A binder for this site on the Roadblock/LAMTOR2 domain-containing protein of a Euryarchaeota archaeon had to suit two kinds of chemistry. A helical stretch mixed greasy side chains with small hydroxyl-bearing ones, while the neighboring loops offered arginines, threonine and backbone groups that are costly to bury without a polar partner.

Target sequence: MPASTPTPIDLASLVQPNDPLEAIVLFTRTGRLLAAWTRNDVPLEVLTVMAATLIGSIETMSTALGVESPREIALLVDSRRVLGLKLNPNVAILVVASARTSDVALRSVTERIVRRLPPLSSARTGTGSDQLRAP

Starting minibinder, 91 residues: GKKMKINFKKAIKSLSKWAEEAFEEHEDPEIGFYVAGFRANFAFSLLYEIAGKQKDELLKARKEYFKILEKQAKKRGVNLEEFEDLLKEFQ

Computed backbone of the complex, before any changes:
Amino acid sequence: MPASTPTPIDLASLVQPNDPLEAIVLFTRTGRLLAAWTRNDVPLEVLTVMAATLIGSIETMSTALGVESPREIALLVDSRRVLGLKLNPNVAILVVASARTSDVALRSVTERIVRRLPPLSSARTGTGSDQLRAP
Amino acid sequence: GKKMKINFKKAIKSLSKWAEEAFEEHEDPEIGFYVAGFRANFAFSLLYEIAGKQKDELLKARKEYFKILEKQAKKRGVNLEEFEDLLKEFQ
Repeated sequence: MPASTPTPIDLASLVQPNDPLEAIVLFTRTGRLLAAWTRNDVPLEVLTVMAATLIGSIETMSTALGVESPREIALLVDSRRVLGLKLNPNVAILVVASARTSDVALRSVTERIVRRLPPLSSARTGTGSDQLRAP
Repeated sequence: GKKMKINFKKAIKSLSKWAEEAFEEHEDPEIGFYVAGFRANFAFSLLYEIAGKQKDELLKARKEYFKILEKQAKKRGVNLEEFEDLLKEFQ
């Protein structure tokens, strides 16, 4: 094995069979996929880009309006319930469930999963130096 | 509440910074272009619904931003001719 290889995030190990989830994507603010789990085959790259687009567009709108960007976004669209959460300045999670899943249930499952995630770096994964970032 | 005036200079700065980060993070510059373009398109569409008297200012800001994005994409080797339909939607 290579001498030093980061351990990938295994979302599948955090999902229980009875969880009312259809998809989870963990991603950076620029739409880079960090980890994902889906119940069925879905185009993860597209889902991730759309998730980052959603959160980022609301952030830009908030900036333009001079208001604080929300940390949580909840949507009910057709037959799906979607919850998006900013976990730190660079990382967000988006979870998708059937519309039959209540907001409370989806939040509860999401919080359980987030609590069990390994520590997430707030540094961007670009080519630059992380040491130049200030909070 | 607060007076809801839209600051398009801040919107363009925000979108431009995110576009640069997207190009840096994604190995394929076409993906960086897609991410930045869709984010901007959604952001301006949302702002358009509440722009009121600022609609002309919004359309001007949208054109300014997409010129910036296209320049960044060309610099990174993206062939914009392959994205003609998408660019029309951004306009």

All structures and changes in binding described here came from computation, and none was measured. Edits were always to the binder, and each design was built on and compared with the reference, the best design up to that point.

The first design combined H26L and V35L. Loop residue H26 had hydrogen-bonded to the backbone of target T30, and V35, in the second helix, had rested on target V49. Predicted affinity increased, and this became the reference. L35 stayed on V49 and binder F42 gained target L54, while L26 made no lasting contact and binder E25 lost its bond to target T28. The larger leucine may have filled the space at V49 better, though neither edit was tested alone.

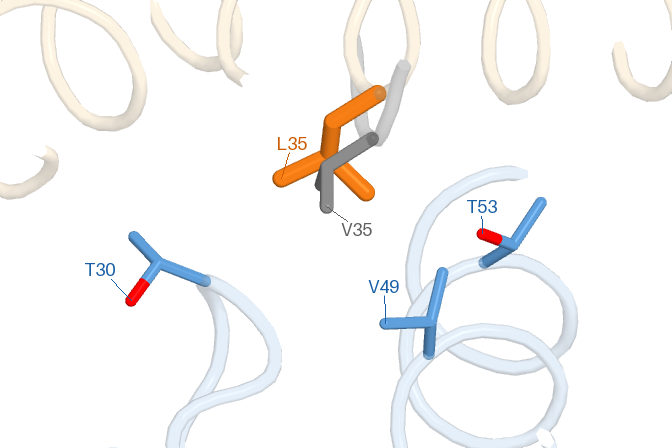
V35L near target T30, V49 and T53, with the old side chain gray, the new one orange and target residues blue. In every panel, a dashed line is a polar contact in that particular model; the text counts only contacts that most of the models share.

L47V shortened a second-helix leucine that had packed against target M61 and A64. The calculation strongly disfavored it, and no reliable complex emerged. Valine probably lacked the reach for this patch, and it also suits a helix less well.

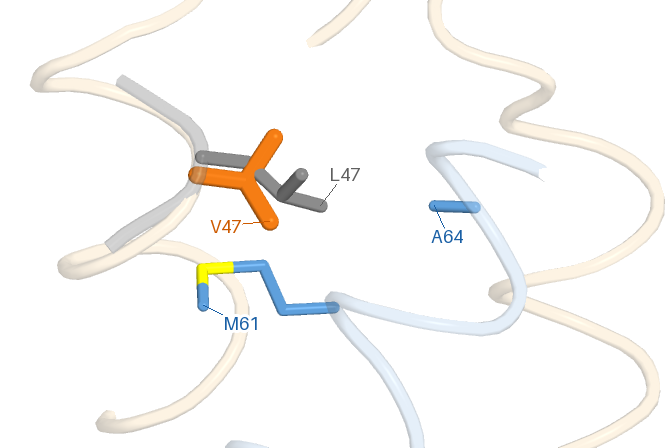
L47V beside target M61 and A64.

Next came M4Q, E25D, F42L and L46R together. M4 had touched target L65 and V67, E25 had bonded to target T30 and R124, F42 had covered target L54 and S57, and L46 had met target S57 and M61. Predicted affinity decreased sharply, leaving the binder without a dependable placement. Polar or charged groups at the greasy positions 4 and 46 were plausible causes, but the edits could not be separated.

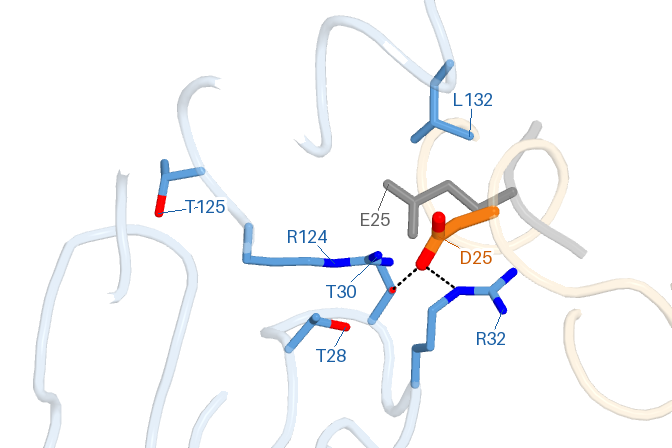
E25D among target T28, T30, R32 and R124.

E25H and R39S altered both helices. E25 had held a hydrogen bond to target T30 and a salt bridge to target R124, while R39 had lain on target T53 and bonded to target R29 and S57. The pair was predicted to diminish binding greatly, and the model could not settle on a docking. Losing the acid, the reach of residue 39, or both could have been responsible.

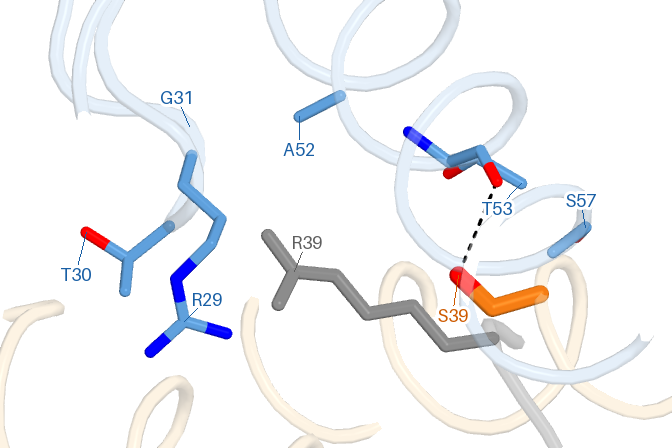
R39S with target R29, T30, T53 and S57.

L15F put an aromatic ring where a first-helix leucine had leaned on target T60. The design was heavily disfavored by the calculation, and its bound arrangement was uncertain. The rigid ring may not have fitted the space that leucine filled.

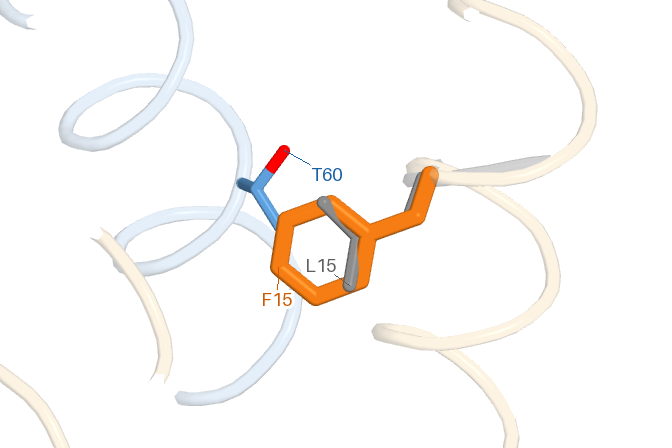
L15F next to target T60.

E25D was then paired with L26H, which restored the original histidine. E25 had been bonded to target T30 and R124, whereas L26 had had no regular partner. Together they were predicted to boost binding greatly, and both were carried forward. D25 kept both bonds and also packed against R124, which lost its salt bridge to binder E21. H26 regained the T30 backbone and lay against target R32. A shorter acid beside a hydrogen-bonding ring seemed to match this polar loop, though the credit could not be divided.

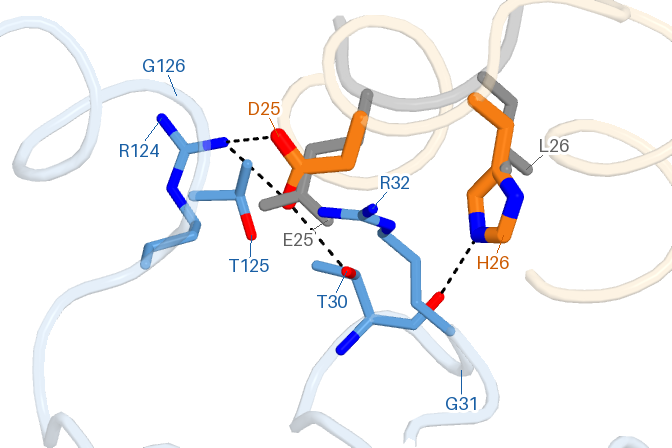
E25D and L26H by target T30, G31, R32 and R124.

L15Y returned to the leucine on target T60. Predicted affinity decreased steeply, with no trustworthy structure for the complex. A hydroxyl on the ring did not help, again suggesting too little room for an aromatic.

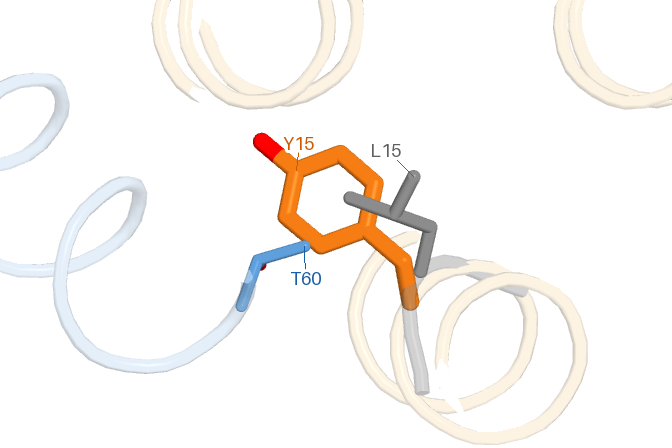
L15Y next to target T60.

E21N and E24M removed acids from the first helix. E21 had paired with target R29 and touched target R124, and E24 had formed a salt bridge with R124. The calculation disfavored this design by a wide margin. N21 only grazed target T30, M24 found no partner, and binder R39 lost a hydrogen bond to target T60. Leaving the arginines without these countercharges was a possible cause.

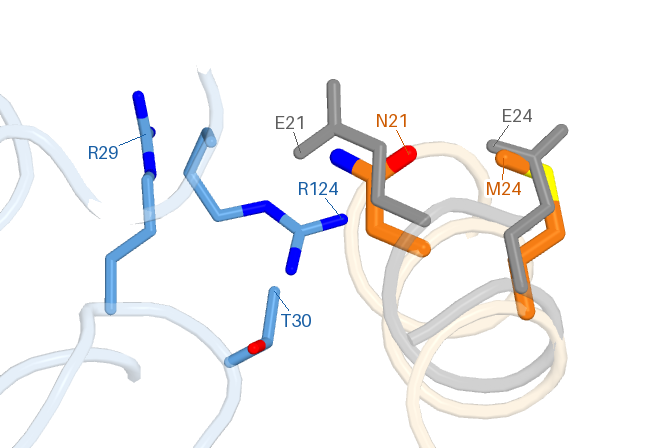
E21N and E24M near target R29, T30 and R124.

E24K, on its own, reversed the charge of the residue paired with target R124. It was predicted to boost binding and entered the reference. K24 made no persistent contact and binder E21 no longer touched R124, so the contacts did not explain the gain. The bridge from position 24 appeared dispensable, which cast suspicion on E21N in the preceding design.

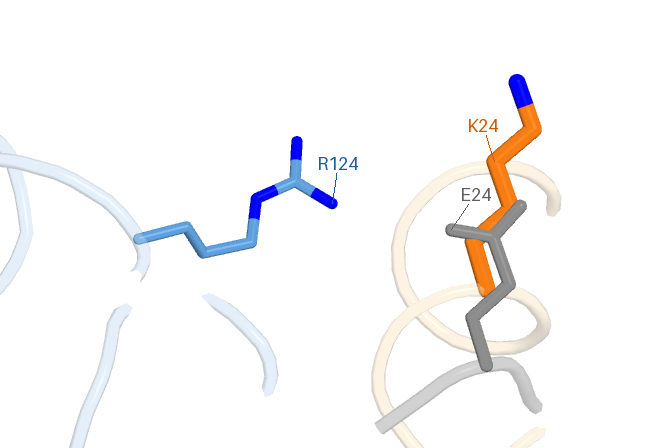
E24K and target R124.

F42L replaced the second-helix ring that had lain across target T53 and S57. Predicted affinity decreased. Leucine reached the same residues but presumably covered them less fully in these surroundings.

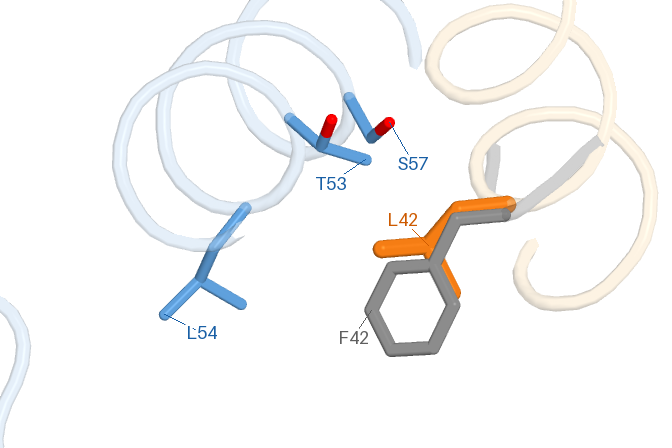
F42L against target T53, L54 and S57.

Another design combined F42L with S16D, F38I and R39N. S16 had lacked a stable target contact, F38 had touched target V49, R39 had met target G56 and paired with target E59, and F42 had covered target T53 and S57. The calculation favored the set, and it became the reference. I38 and N39 now packed on T53, N39 also met G56 and bonded to the S57 backbone, and L42 kept S57. D16 stayed clear of the target. Binder S14 gained target T60 and T63, while binder W18 lost a bond to the target R29 backbone and D25 stopped packing on target T30. The new neighbors may have made up for the smaller residue 42 by covering T53.

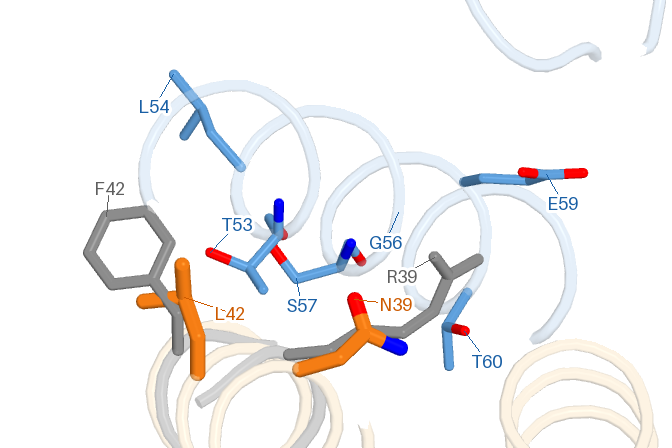
R39N and F42L along target T53, G56, S57, E59 and T60.

N7H, L15A, A22L and L47P followed as a group. The N7 backbone had bonded to that of target A64, L15 had touched target T60, A22 had sat on target T30, and L47 had met target M61 and A64. Predicted affinity decreased drastically, and no convincing binding mode remained. Proline could have disrupted the second helix and alanine could have left a gap at T60, but no single cause was isolated.

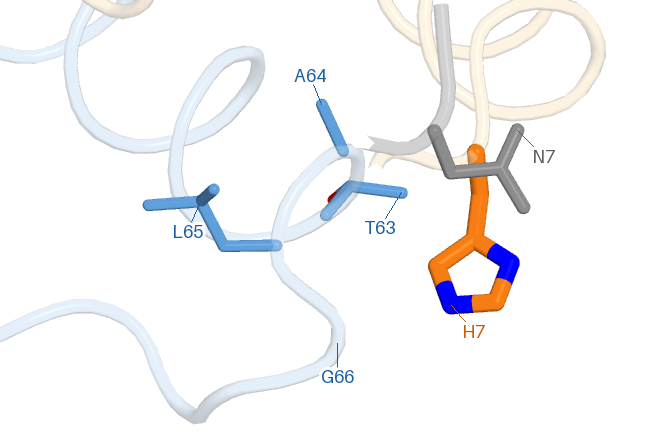
N7H beside target T63, A64, L65 and G66.

A22M and D25L made the end of the first helix greasier. A22 had rested on target T30, and D25 had hydrogen-bonded to target T28, T30 and R32, also forming a salt bridge with R32. The edits were predicted to diminish binding severely. M22 still touched T30, but L25 merely brushed it. Binder H26 lost T30 and R32, and binder L46 lost target I58. Leucine could not replace the polar bonds of aspartate, and methionine may have added crowding.

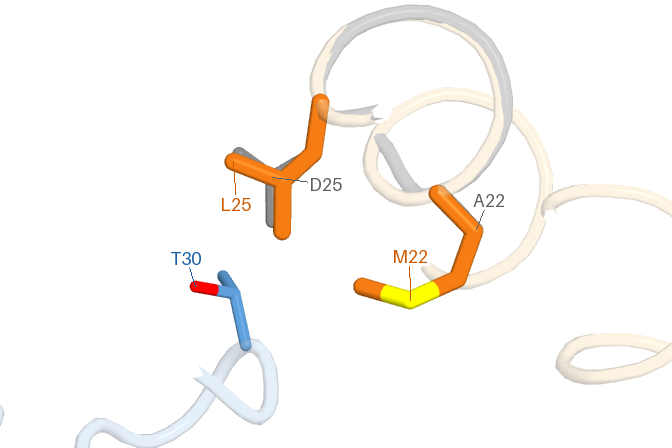
A22M and D25L at target T30, with the old binder laid onto the new pose.

I6L and K10Q changed residues at the rim, where I6 had skimmed target A64 and L65, and K10 had skimmed target T63 and A64. Predicted affinity was essentially unchanged, so the reference stood. L6 packed more fully on A64 and L65, Q10 only just reached T63, and binder I50 gained target M61. The added contacts may have been too peripheral to matter.

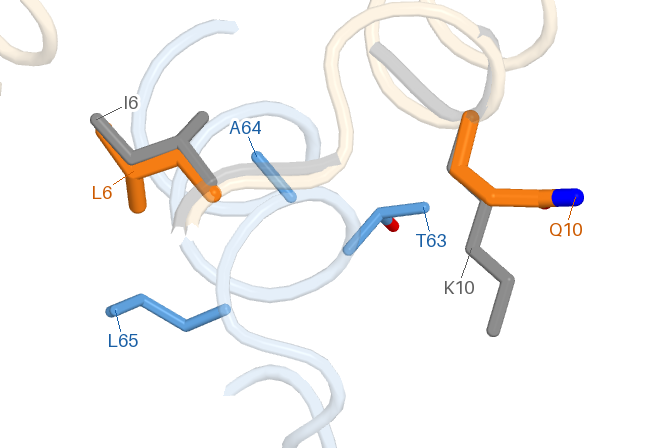
I6L and K10Q near target T63, A64 and L65.

L46I moved the branch point of a second-helix side chain that had touched target S57, I58 and M61. The calculation showed no clear preference, and leucine was retained. I46 kept only M61, suggesting that greasy cover there mattered more than exact shape.

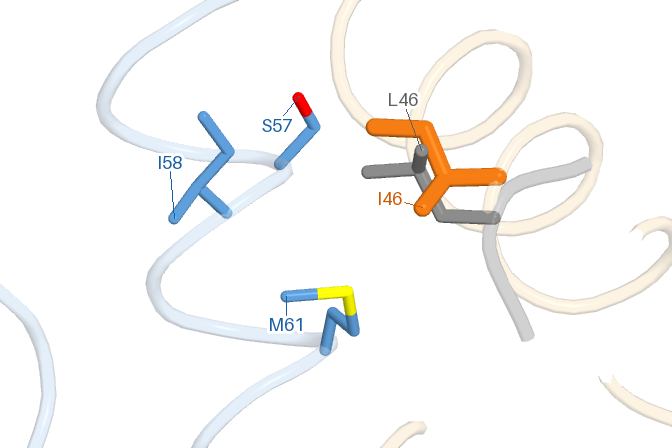
L46I by target S57, I58 and M61.

S14D was combined with H26F. S14 had bonded to target T60 and packed on it and target T63, while H26 had bonded to the target T30 backbone and touched target R32. This design was disfavored by the calculation. D14 kept the bond but lost the packing, and F26 lay on target G31 and R32 without bonding to T30. Either loss could have accounted for the decrease.

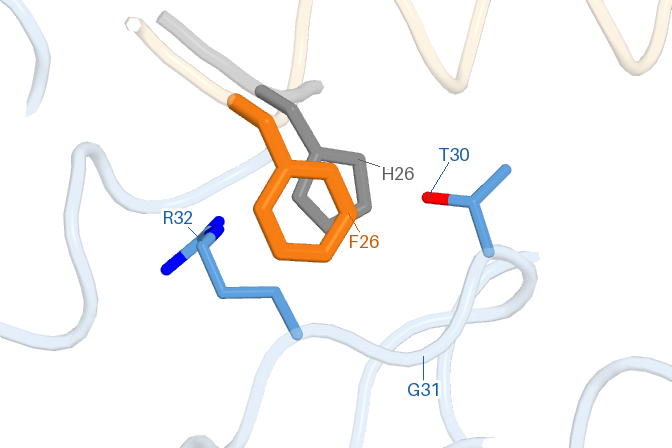
H26F against target T30, G31 and R32.

The best design overall was the one that introduced S16D, F38I, R39N and F42L, on top of E24K, E25D and V35L. Its predicted affinity was far above that of the start, and its interface was modelled with confidence.

Final sequence: GKKMKINFKKAIKSLDKWAEEAFKDHEDPEIGFYLAGINANLAFSLLYEIAGKQKDELLKARKEYFKILEKQAKKRGVNLEEFEDLLKEFQ

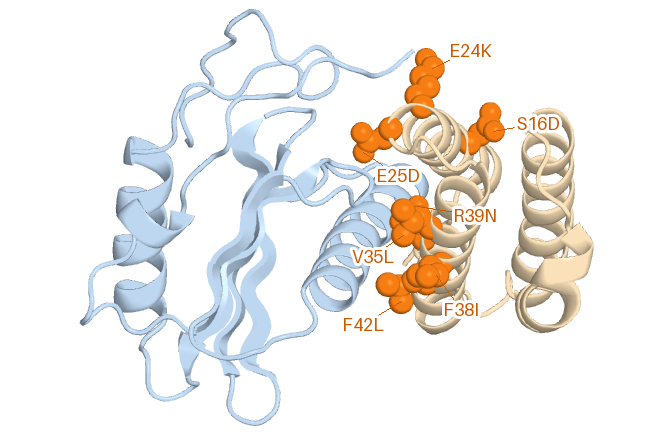
The final complex, with the target pale blue, the binder pale orange and side chains that differ from the start as orange spheres.

Overall, the predictions favored polar partners for the target's loop: binder D25 for target T28, T30 and R32, binder H26 for the T30 backbone, and binder E21 for target R29, with a small A22 between them. An acid at binder position 24 was unnecessary, and lysine was preferred there.

Along the target's helix they favored mostly medium-sized aliphatic side chains: binder L35 on V49, I38 on T53, L15 on T60, leucine or isoleucine at 46 on M61, and L47 on M61 and A64. Binder S14 and N39 supplied compact hydrogen bonds, and leucine at 42 was favored only alongside the edits at 16, 38 and 39. The clearest things to avoid were aromatics at binder position 15 and valine at 47. Removing the acid at 21 or 25, or putting a charge at 46, also looked risky, although those edits were only tested in combination with others.